# Tuning a helical minibinder against ribosomal RNA large subunit methyltransferase H

A leucine on a surface helix marked the middle of this site on ribosomal RNA large subunit methyltransferase H from a Bacteroidia bacterium, offering a hydrophobic foothold among polar and charged neighbours. The binder was an 88-residue helical miniprotein.

Target sequence: MKVELLVIGKVKQGFVNEGIAEYEKRIKHFVKFKINRLPSPKIKSKDEIQIVNAESLKLLSQIDKQDNLILLEIGGKSYNTLQFSKFIDKNINGFGGKTIFLIGGAYGVSDELKKRANHKISMSEFTFTHDMAQLILLEQLYRGYTVLNKIPYHH

Starting binder: NEENLSKESILKIVEEELNAAIKDLAKEVKPEIVKNMKRAVKGTAEIKLAGLGPNPSQAQLVKALKELRQTIGDAVIFLKDAREEQRQ

Modelled complex:
């Protein structure tokens, strides 16, 4: 069983990078975890549709047919902490294979990626920067694991 | 190509052109990445063609094929990037 965060592009802010590294380390205590960070596509287009399609094609190249894909998108299902811990247990631990959390770029993801997703979840109705969304997701994933394993963190 | 295009013929053209374009490159990239890319290009084609409705015009089919050739170009670029990452 493996869990992966799949993202495109560098995190620009130093404090965000430090936070990501900290929660990555903490998550690795519960599950085999890695971040698969892809370079931004070398496509010089101003067209948002072309950018989204190129980004999504690159992301799809990293996703095997059997992988469990969890797409983060505003229209996805919302969870509180206890509900998310149950989601992890049922849909990640219960799956047994590789699970990929995917955060799209600034313009979202292609229709093909949306169709490929096994689950679509939303962290908030608020908008986060791409960098902050990564940090927040990792903190929430860690929190969900602490609840599942009965470790004091969530109150 | 333009005269007798159908959704089925476009899918075949895209598959053949992709395979030809990546023939040598595919030998130097992890097999799973190549397999995933082929599936992604095919899936992109299927969604685009479905979006044309049940009875697309030849003009719509020509435009779709042109756009799918751009997708093939992008796939080649990304597989070249994957090869470079594997080398270092």
């Amino acid at each position: 069983m493996k869990v992966e965060l799949l993202v495109i592009g560098k995190v620009k802010q130093g404090f965000v990078n430090e936070g990501i590294a900290e929660y990555e380390k903490r998550i690795k205590h519960f599950v085999k975890f890695k971040i698969n960070r892809l370079p931004s596509p070398k496509i010089k287009s101003k067209d948002e549709i072309q950018i989204v399609n190129a980004e999504s094609l690159k992301l799809l190249s990293q996703i095997d047919k059997q992988d469990n894909l969890i797409l983060l998108e505003i229209g996805g299902k919302s969870y509180n902490t206890l509900q998310f811990s149950k989601f992890i247990d049922k849909n990640i631990n219960g799956f047994g294979g590789k699970t990929i959390f995917l955060i799209g770029g600034a313009y979202g993801v292609s229709d093909e990626l949306k169709k490929r997703a096994n689950h679509k979840i939303s962290m908030s109705e608020f908008t986060f920067t791409h960098d902050m969304a990564q940090l927040i997701l990792l903190e929430q994933l860690y929190r969900g694991y602490t609840v599942l394993n009965k470790i004091p963190y969530h109150h | 190509n333009e005269e007798n295009l159908s959704k089925e013929s476009i899918l075949k053209i895209v598959e053949e052109e992709l395979n030809a374009a990546i023939k040598d490159l595919a030998k130097e990239v992890k097999p799973e990445i190549v397999k995933n890319m082929k599936r992604a290009v095919k899936g992109t084609a299927e969604i685009k063609l479905a979006g044309l409705g049940p009875n697309p015009s030849q003009a719509q089919l020509v435009k779709a094929l042109k756009e799918l050739r751009q997708t093939i170009g992008d796939a080649v670029i990304f597989l070249k990037d994957a090869r470079e990452e594997q080398r270092q």

Nothing was measured in a lab, so every structure and outcome here was computed.

That leucine, target Leu57, initially touched binder Met37 from helix 2 and binder Thr71 and Phe78 from helix 3. Helix 2 also ran past target Leu60 to Lys65 and reached the helix carrying target Glu112. Each candidate was made from, and compared with, the best design so far, called the incumbent.

## 1. Aspartate 81 to glutamate

For aspartate 81 to glutamate, the predicted binding verdict was favorable. On binder helix 3, Asp81 had only grazed target Lys42 and Lys58, whereas Glu81 formed a salt bridge with Lys58. The charge was the same, so the extra methylene probably supplied the reach needed to pair with the lysine. This candidate became the incumbent.

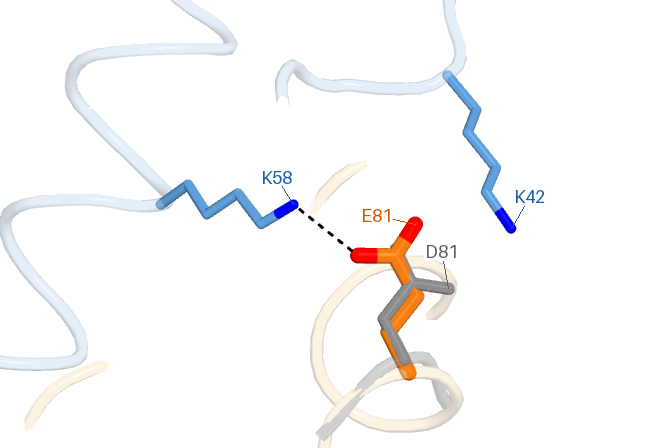
Aspartate 81 to glutamate beside target Lys42 and Lys58, with the old side chain gray, the new one orange and target residues blue. In every panel, a dashed line is a polar contact in that particular model; some don't hold up in repeat predictions, and the text doesn't count them.

## 2. Phenylalanine 78 to leucine

The phenylalanine 78 to leucine variant showed better predicted binding. Phe78, on binder helix 3, had rested against target Pro41, Ala54, Leu57 and Lys58, and leucine kept all but Ala54. Nearby, binder Ile77 now met target Ile43, while binder Glu81 settled against target Lys42 and hydrogen-bonded to its backbone. Binder Met37 lost its contact with target Ser61.

A smaller hydrophobic side chain may have let helix 3 sit closer to the target loop, so that its neighbours benefited. The change was carried forward alongside Glu81.

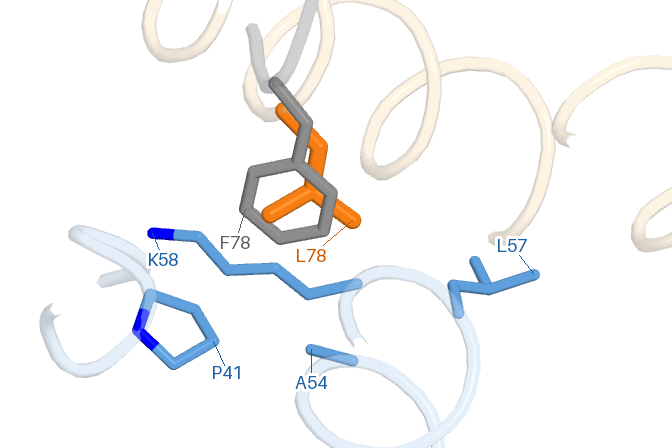
Phenylalanine 78 to leucine, with target Pro41, Ala54, Leu57 and Lys58.

## 3. Aspartate 74 to phenylalanine

Aspartate 74 to phenylalanine had essentially no predicted effect on binding. Asp74, on binder helix 3, had skimmed target Ile43 and Leu57, and the ring lay against target Ile43, Gln50, Asn53 and Ala54. The contacts did not explain why this extra packing brought no gain. The incumbent stayed.

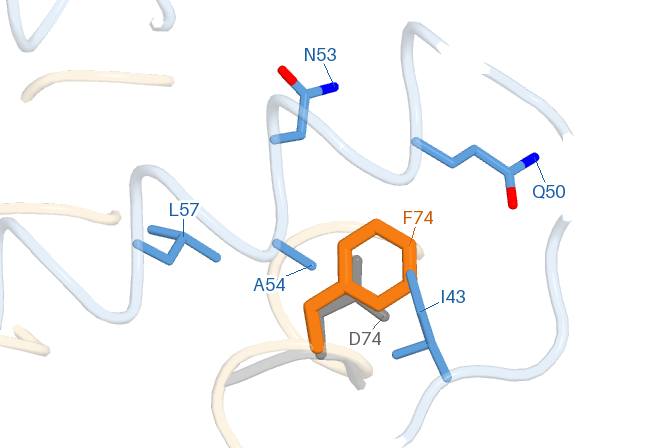
Aspartate 74 to phenylalanine, with target Ile43, Gln50, Asn53, Ala54 and Leu57.

## 4. Glutamine 70 to asparagine

As a variant of the incumbent, glutamine 70 to asparagine was predicted to be an equally effective binder. Neither amide made a lasting target contact from this spot on binder helix 3, so shortening the side chain apparently had little to disturb. The change was dropped.

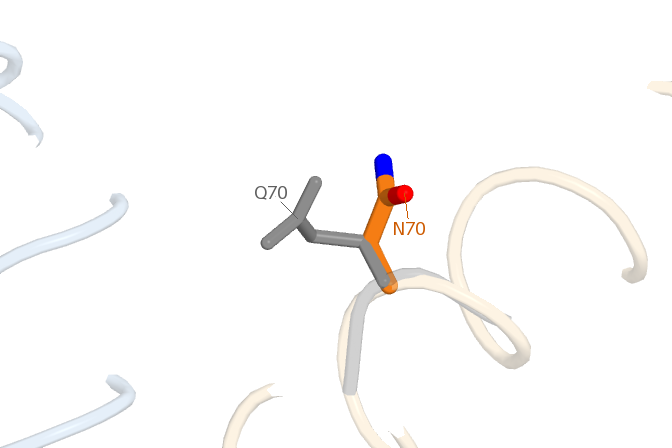
Glutamine 70 to asparagine, with no target residue near enough to draw.

## 5. Glutamate 85 to arginine

Glutamate 85 to arginine underperformed the incumbent by a wide margin in predicted binding. Glu85, late in binder helix 3, had leaned on target Pro39 and formed a salt bridge with target Lys58. With arginine, the binder could not be placed reliably, so there were no new contacts to trust. The likely cause was charge reversal, which would remove the salt bridge and put a bulky cation near the lysine. Glu85 was retained.

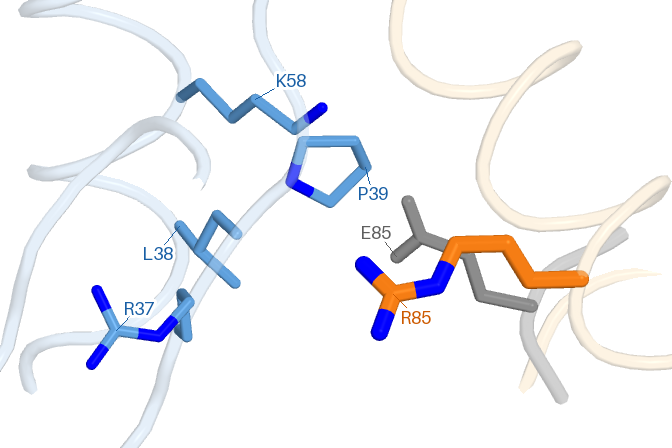
Glutamate 85 to arginine, with target Arg37, Leu38, Pro39 and Lys58.

## 6. Asparagine 36 to glutamine

In the model, asparagine 36 to glutamine appeared to leave the binder far worse at binding. On binder helix 2, Asn36 had nestled against target Ser61 and hydrogen-bonded to target Asp64 and the backbones of Ser61 and Ile63. Gln36 merely brushed target Ser61 and Gln62.

The binder also shifted: its Ile33 left target Ser61, its Arg39 left target Lys65, and its Thr44 lost a backbone hydrogen bond to target Glu112. Backbone partners have little freedom to adjust, so the longer amide probably overshot them. The incumbent stood.

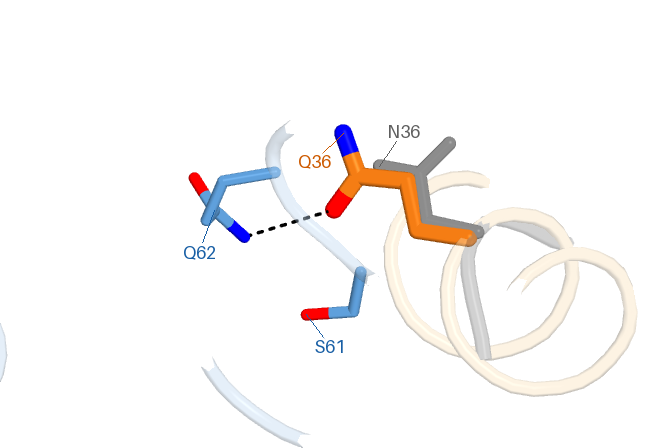
Asparagine 36 to glutamine near target Ser61 and Gln62, with the old binder laid onto the new pose.

## 7. Isoleucine 33 to glutamate

For isoleucine 33 to glutamate, the computed binding verdict was neutral. Ile33, on binder helix 2, had touched target Ser61, while glutamate found no steady partner. Binder Asn36 lost its hydrogen bonds to target Ser61, Ile63 and Asp64.

However, binder Arg39 gained a hydrogen bond to the Ser61 backbone and a salt bridge with Asp64, and binder Ala40 came against Ser61. One polar network seemed to compensate for the other. The change was not kept.

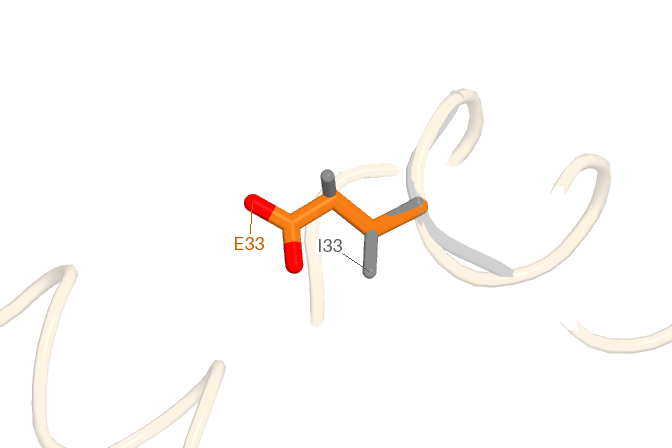
Isoleucine 33 to glutamate, with the old binder laid onto the new pose and no target residue close enough to draw.

## 8. Isoleucine 77 to methionine

The isoleucine 77 to methionine variant showed about the same predicted binding. Both side chains reached from binder helix 3 to target Ile43, suggesting that this hydrophobic contact tolerated either a branched or a linear shape. Ile77 remained.

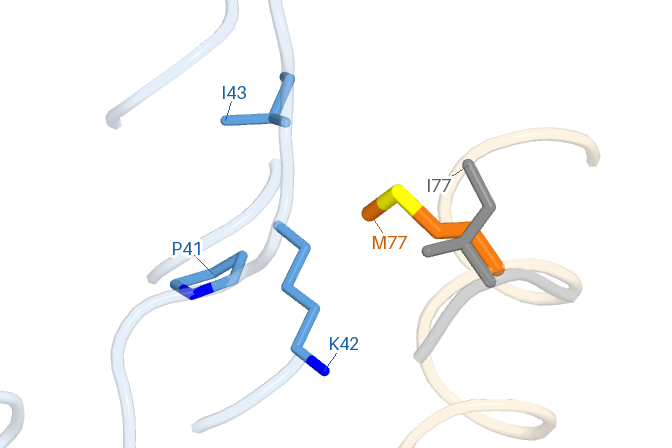
Isoleucine 77 to methionine, with target Pro41, Lys42 and Ile43.

## 9. Glutamate 3 to lysine

Glutamate 3 to lysine had no appreciable effect on modelled binding. The position lay in a loop at the binder's N-terminus, where neither residue held a target contact. Reversing a charge presumably mattered little without a partner, and the incumbent was unchanged.

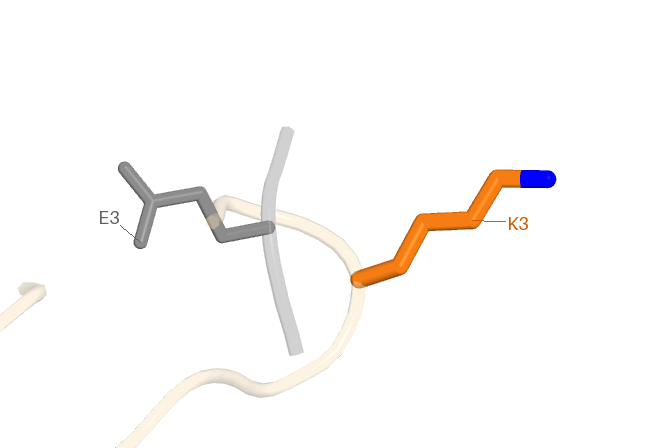
Glutamate 3 to lysine, with no target residue within drawing range.

## 10. Aspartate 74 to asparagine

Built on the incumbent, aspartate 74 to asparagine was expected to bind about equally well. In place of aspartate's glancing contacts, binder Asn74 hydrogen-bonded to target Gln50 and Asn53. Binder Gln70 and Thr71 gained hydrogen bonds to those same residues, respectively, and binder Leu78 reached target Ala54. Surface hydrogen bonds often just replace bonds to water, which might explain the tie. Asp74 stayed.

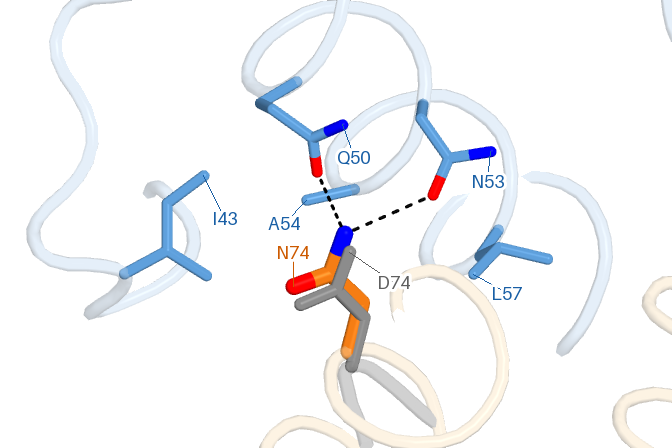
Aspartate 74 to asparagine, with target Ile43, Gln50, Asn53, Ala54 and Leu57.

## 11. Valine 41 to methionine

Valine 41 to methionine roughly matched the incumbent in predicted binding. From binder helix 2, both residues only grazed target Leu57, so the added length bought no real packing. A hydrogen bond appeared between binder Gln70 and target Gln50 without evident benefit. The candidate was set aside.

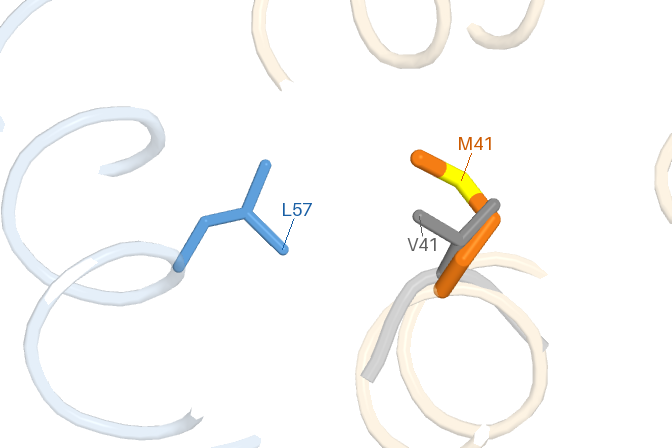
Valine 41 to methionine beside target Leu57.

## 12. Aspartate 24 to glutamate

In the model, aspartate 24 to glutamate appeared to leave binding no better or worse. Neither acid engaged the target from binder helix 1. The same lengthening had helped at binder position 81, probably because a lysine lay within reach there. The incumbent held.

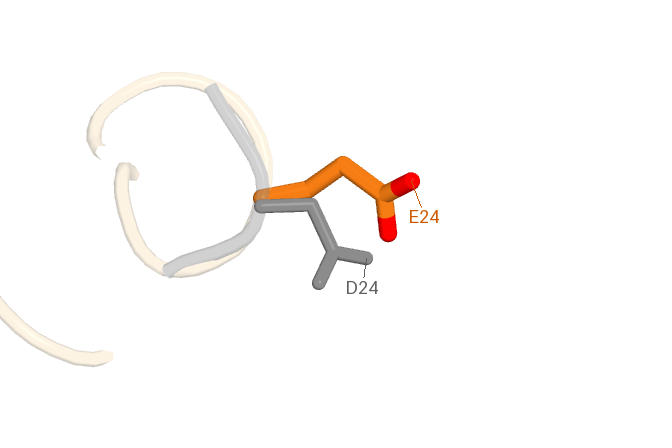
Aspartate 24 to glutamate, with no target residue close enough to show.

## 13. Methionine 37 to isoleucine

For methionine 37 to isoleucine, the predicted binding verdict was unfavorable. Met37, on binder helix 2, had lain against target Leu57, but isoleucine touched target Ser61 instead. Binder helix 3 also lost contacts with the target loop: Ile77 with target Ile43, Leu78 with target Pro41, and Glu85 with target Pro39. The shorter, beta-branched side chain may have missed Leu57 and altered how both helices sat. Met37 was kept.

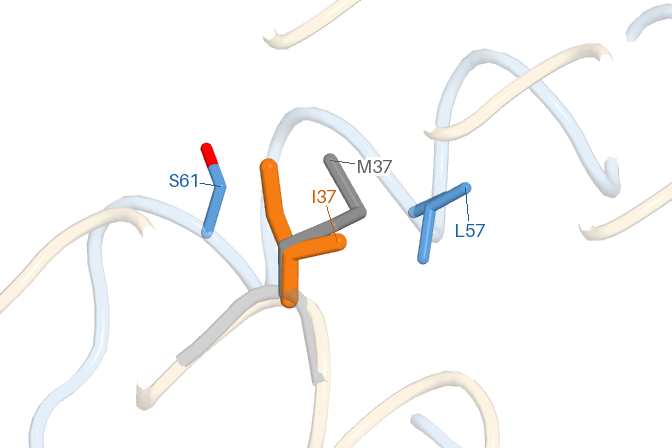
Methionine 37 to isoleucine, with target Leu57 and Ser61.

## 14. Arginine 39 to serine

The arginine 39 to serine variant showed poorer predicted binding. Arg39, on binder helix 2, had packed against target Lys65, whereas serine made only faint contact with target Glu112. Arginine offers a long hydrocarbon stem as well as a charge, and serine was probably too short to replace that packing. Losing a positive charge near target Asp64 may also have contributed. The change was rejected.

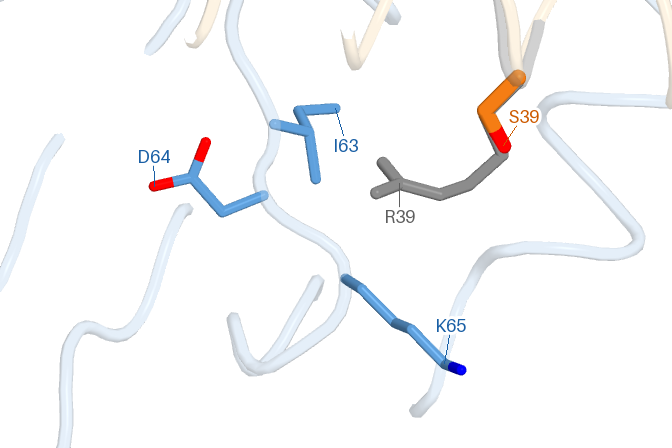
Arginine 39 to serine, with target Ile63, Asp64 and Lys65.

## 15. Aspartate 74 to leucine

Aspartate 74 to leucine made no real difference to computed binding. Where aspartate had hardly reached the target, binder Leu74 sat against target Ala54 and Leu57. Binder Leu78 also gained Ala54, but binder Ile77 lost target Ile43. Since aromatic, amide and aliphatic replacements all tied with aspartate, this position seemed to contribute little. The incumbent remained.

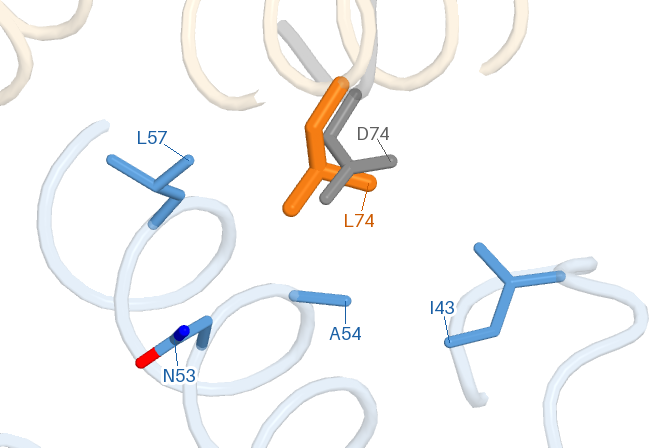
Aspartate 74 to leucine, with target Ile43, Asn53, Ala54 and Leu57.

## What this target wanted from a binder

The best design was candidate 2, combining aspartate 81 to glutamate with phenylalanine 78 to leucine. It was predicted to bind far better than the start, with a confidently modelled interface.

Final binder: NEENLSKESILKIVEEELNAAIKDLAKEVKPEIVKNMKRAVKGTAEIKLAGLGPNPSQAQLVKALKELRQTIGDAVILLKEAREEQRQ

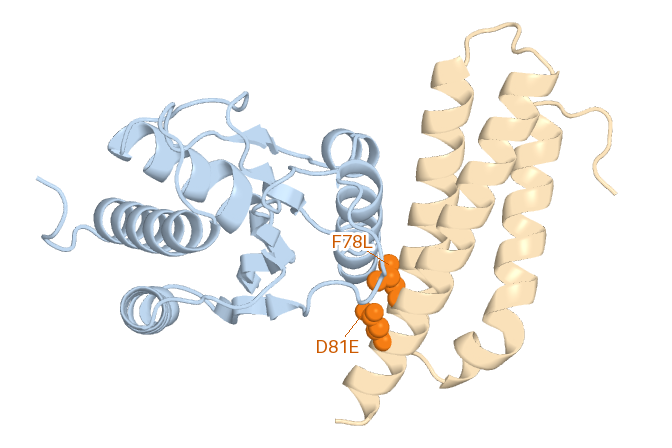
The final complex, with the target pale blue, the binder pale orange and the changed side chains, Glu81 and Leu78, as orange spheres.

The predictions favored a fitted hydrophobic centre around target Leu57, with methionine at binder position 37 and leucine at 78. Beside it, they favored glutamates at binder positions 81 and 85, both paired with target Lys58. On binder helix 2, they preferred the short amide of Asn36 for target Ser61, Ile63 and Asp64, and the long Arg39 against target Lys65.

Binder Ala40 on target Leu60, and binder Thr44 and Ile47 around target Glu112, extended the interface but were never varied. Binder position 77 accepted either hydrophobic residue tried against target Ile43.

The changes to avoid, by these predictions, were arginine at binder position 85 and glutamine at 36 above all, followed by isoleucine at 37 and serine at 39. Extra contacts from binder position 74 and changes away from the interface offered no predicted gain.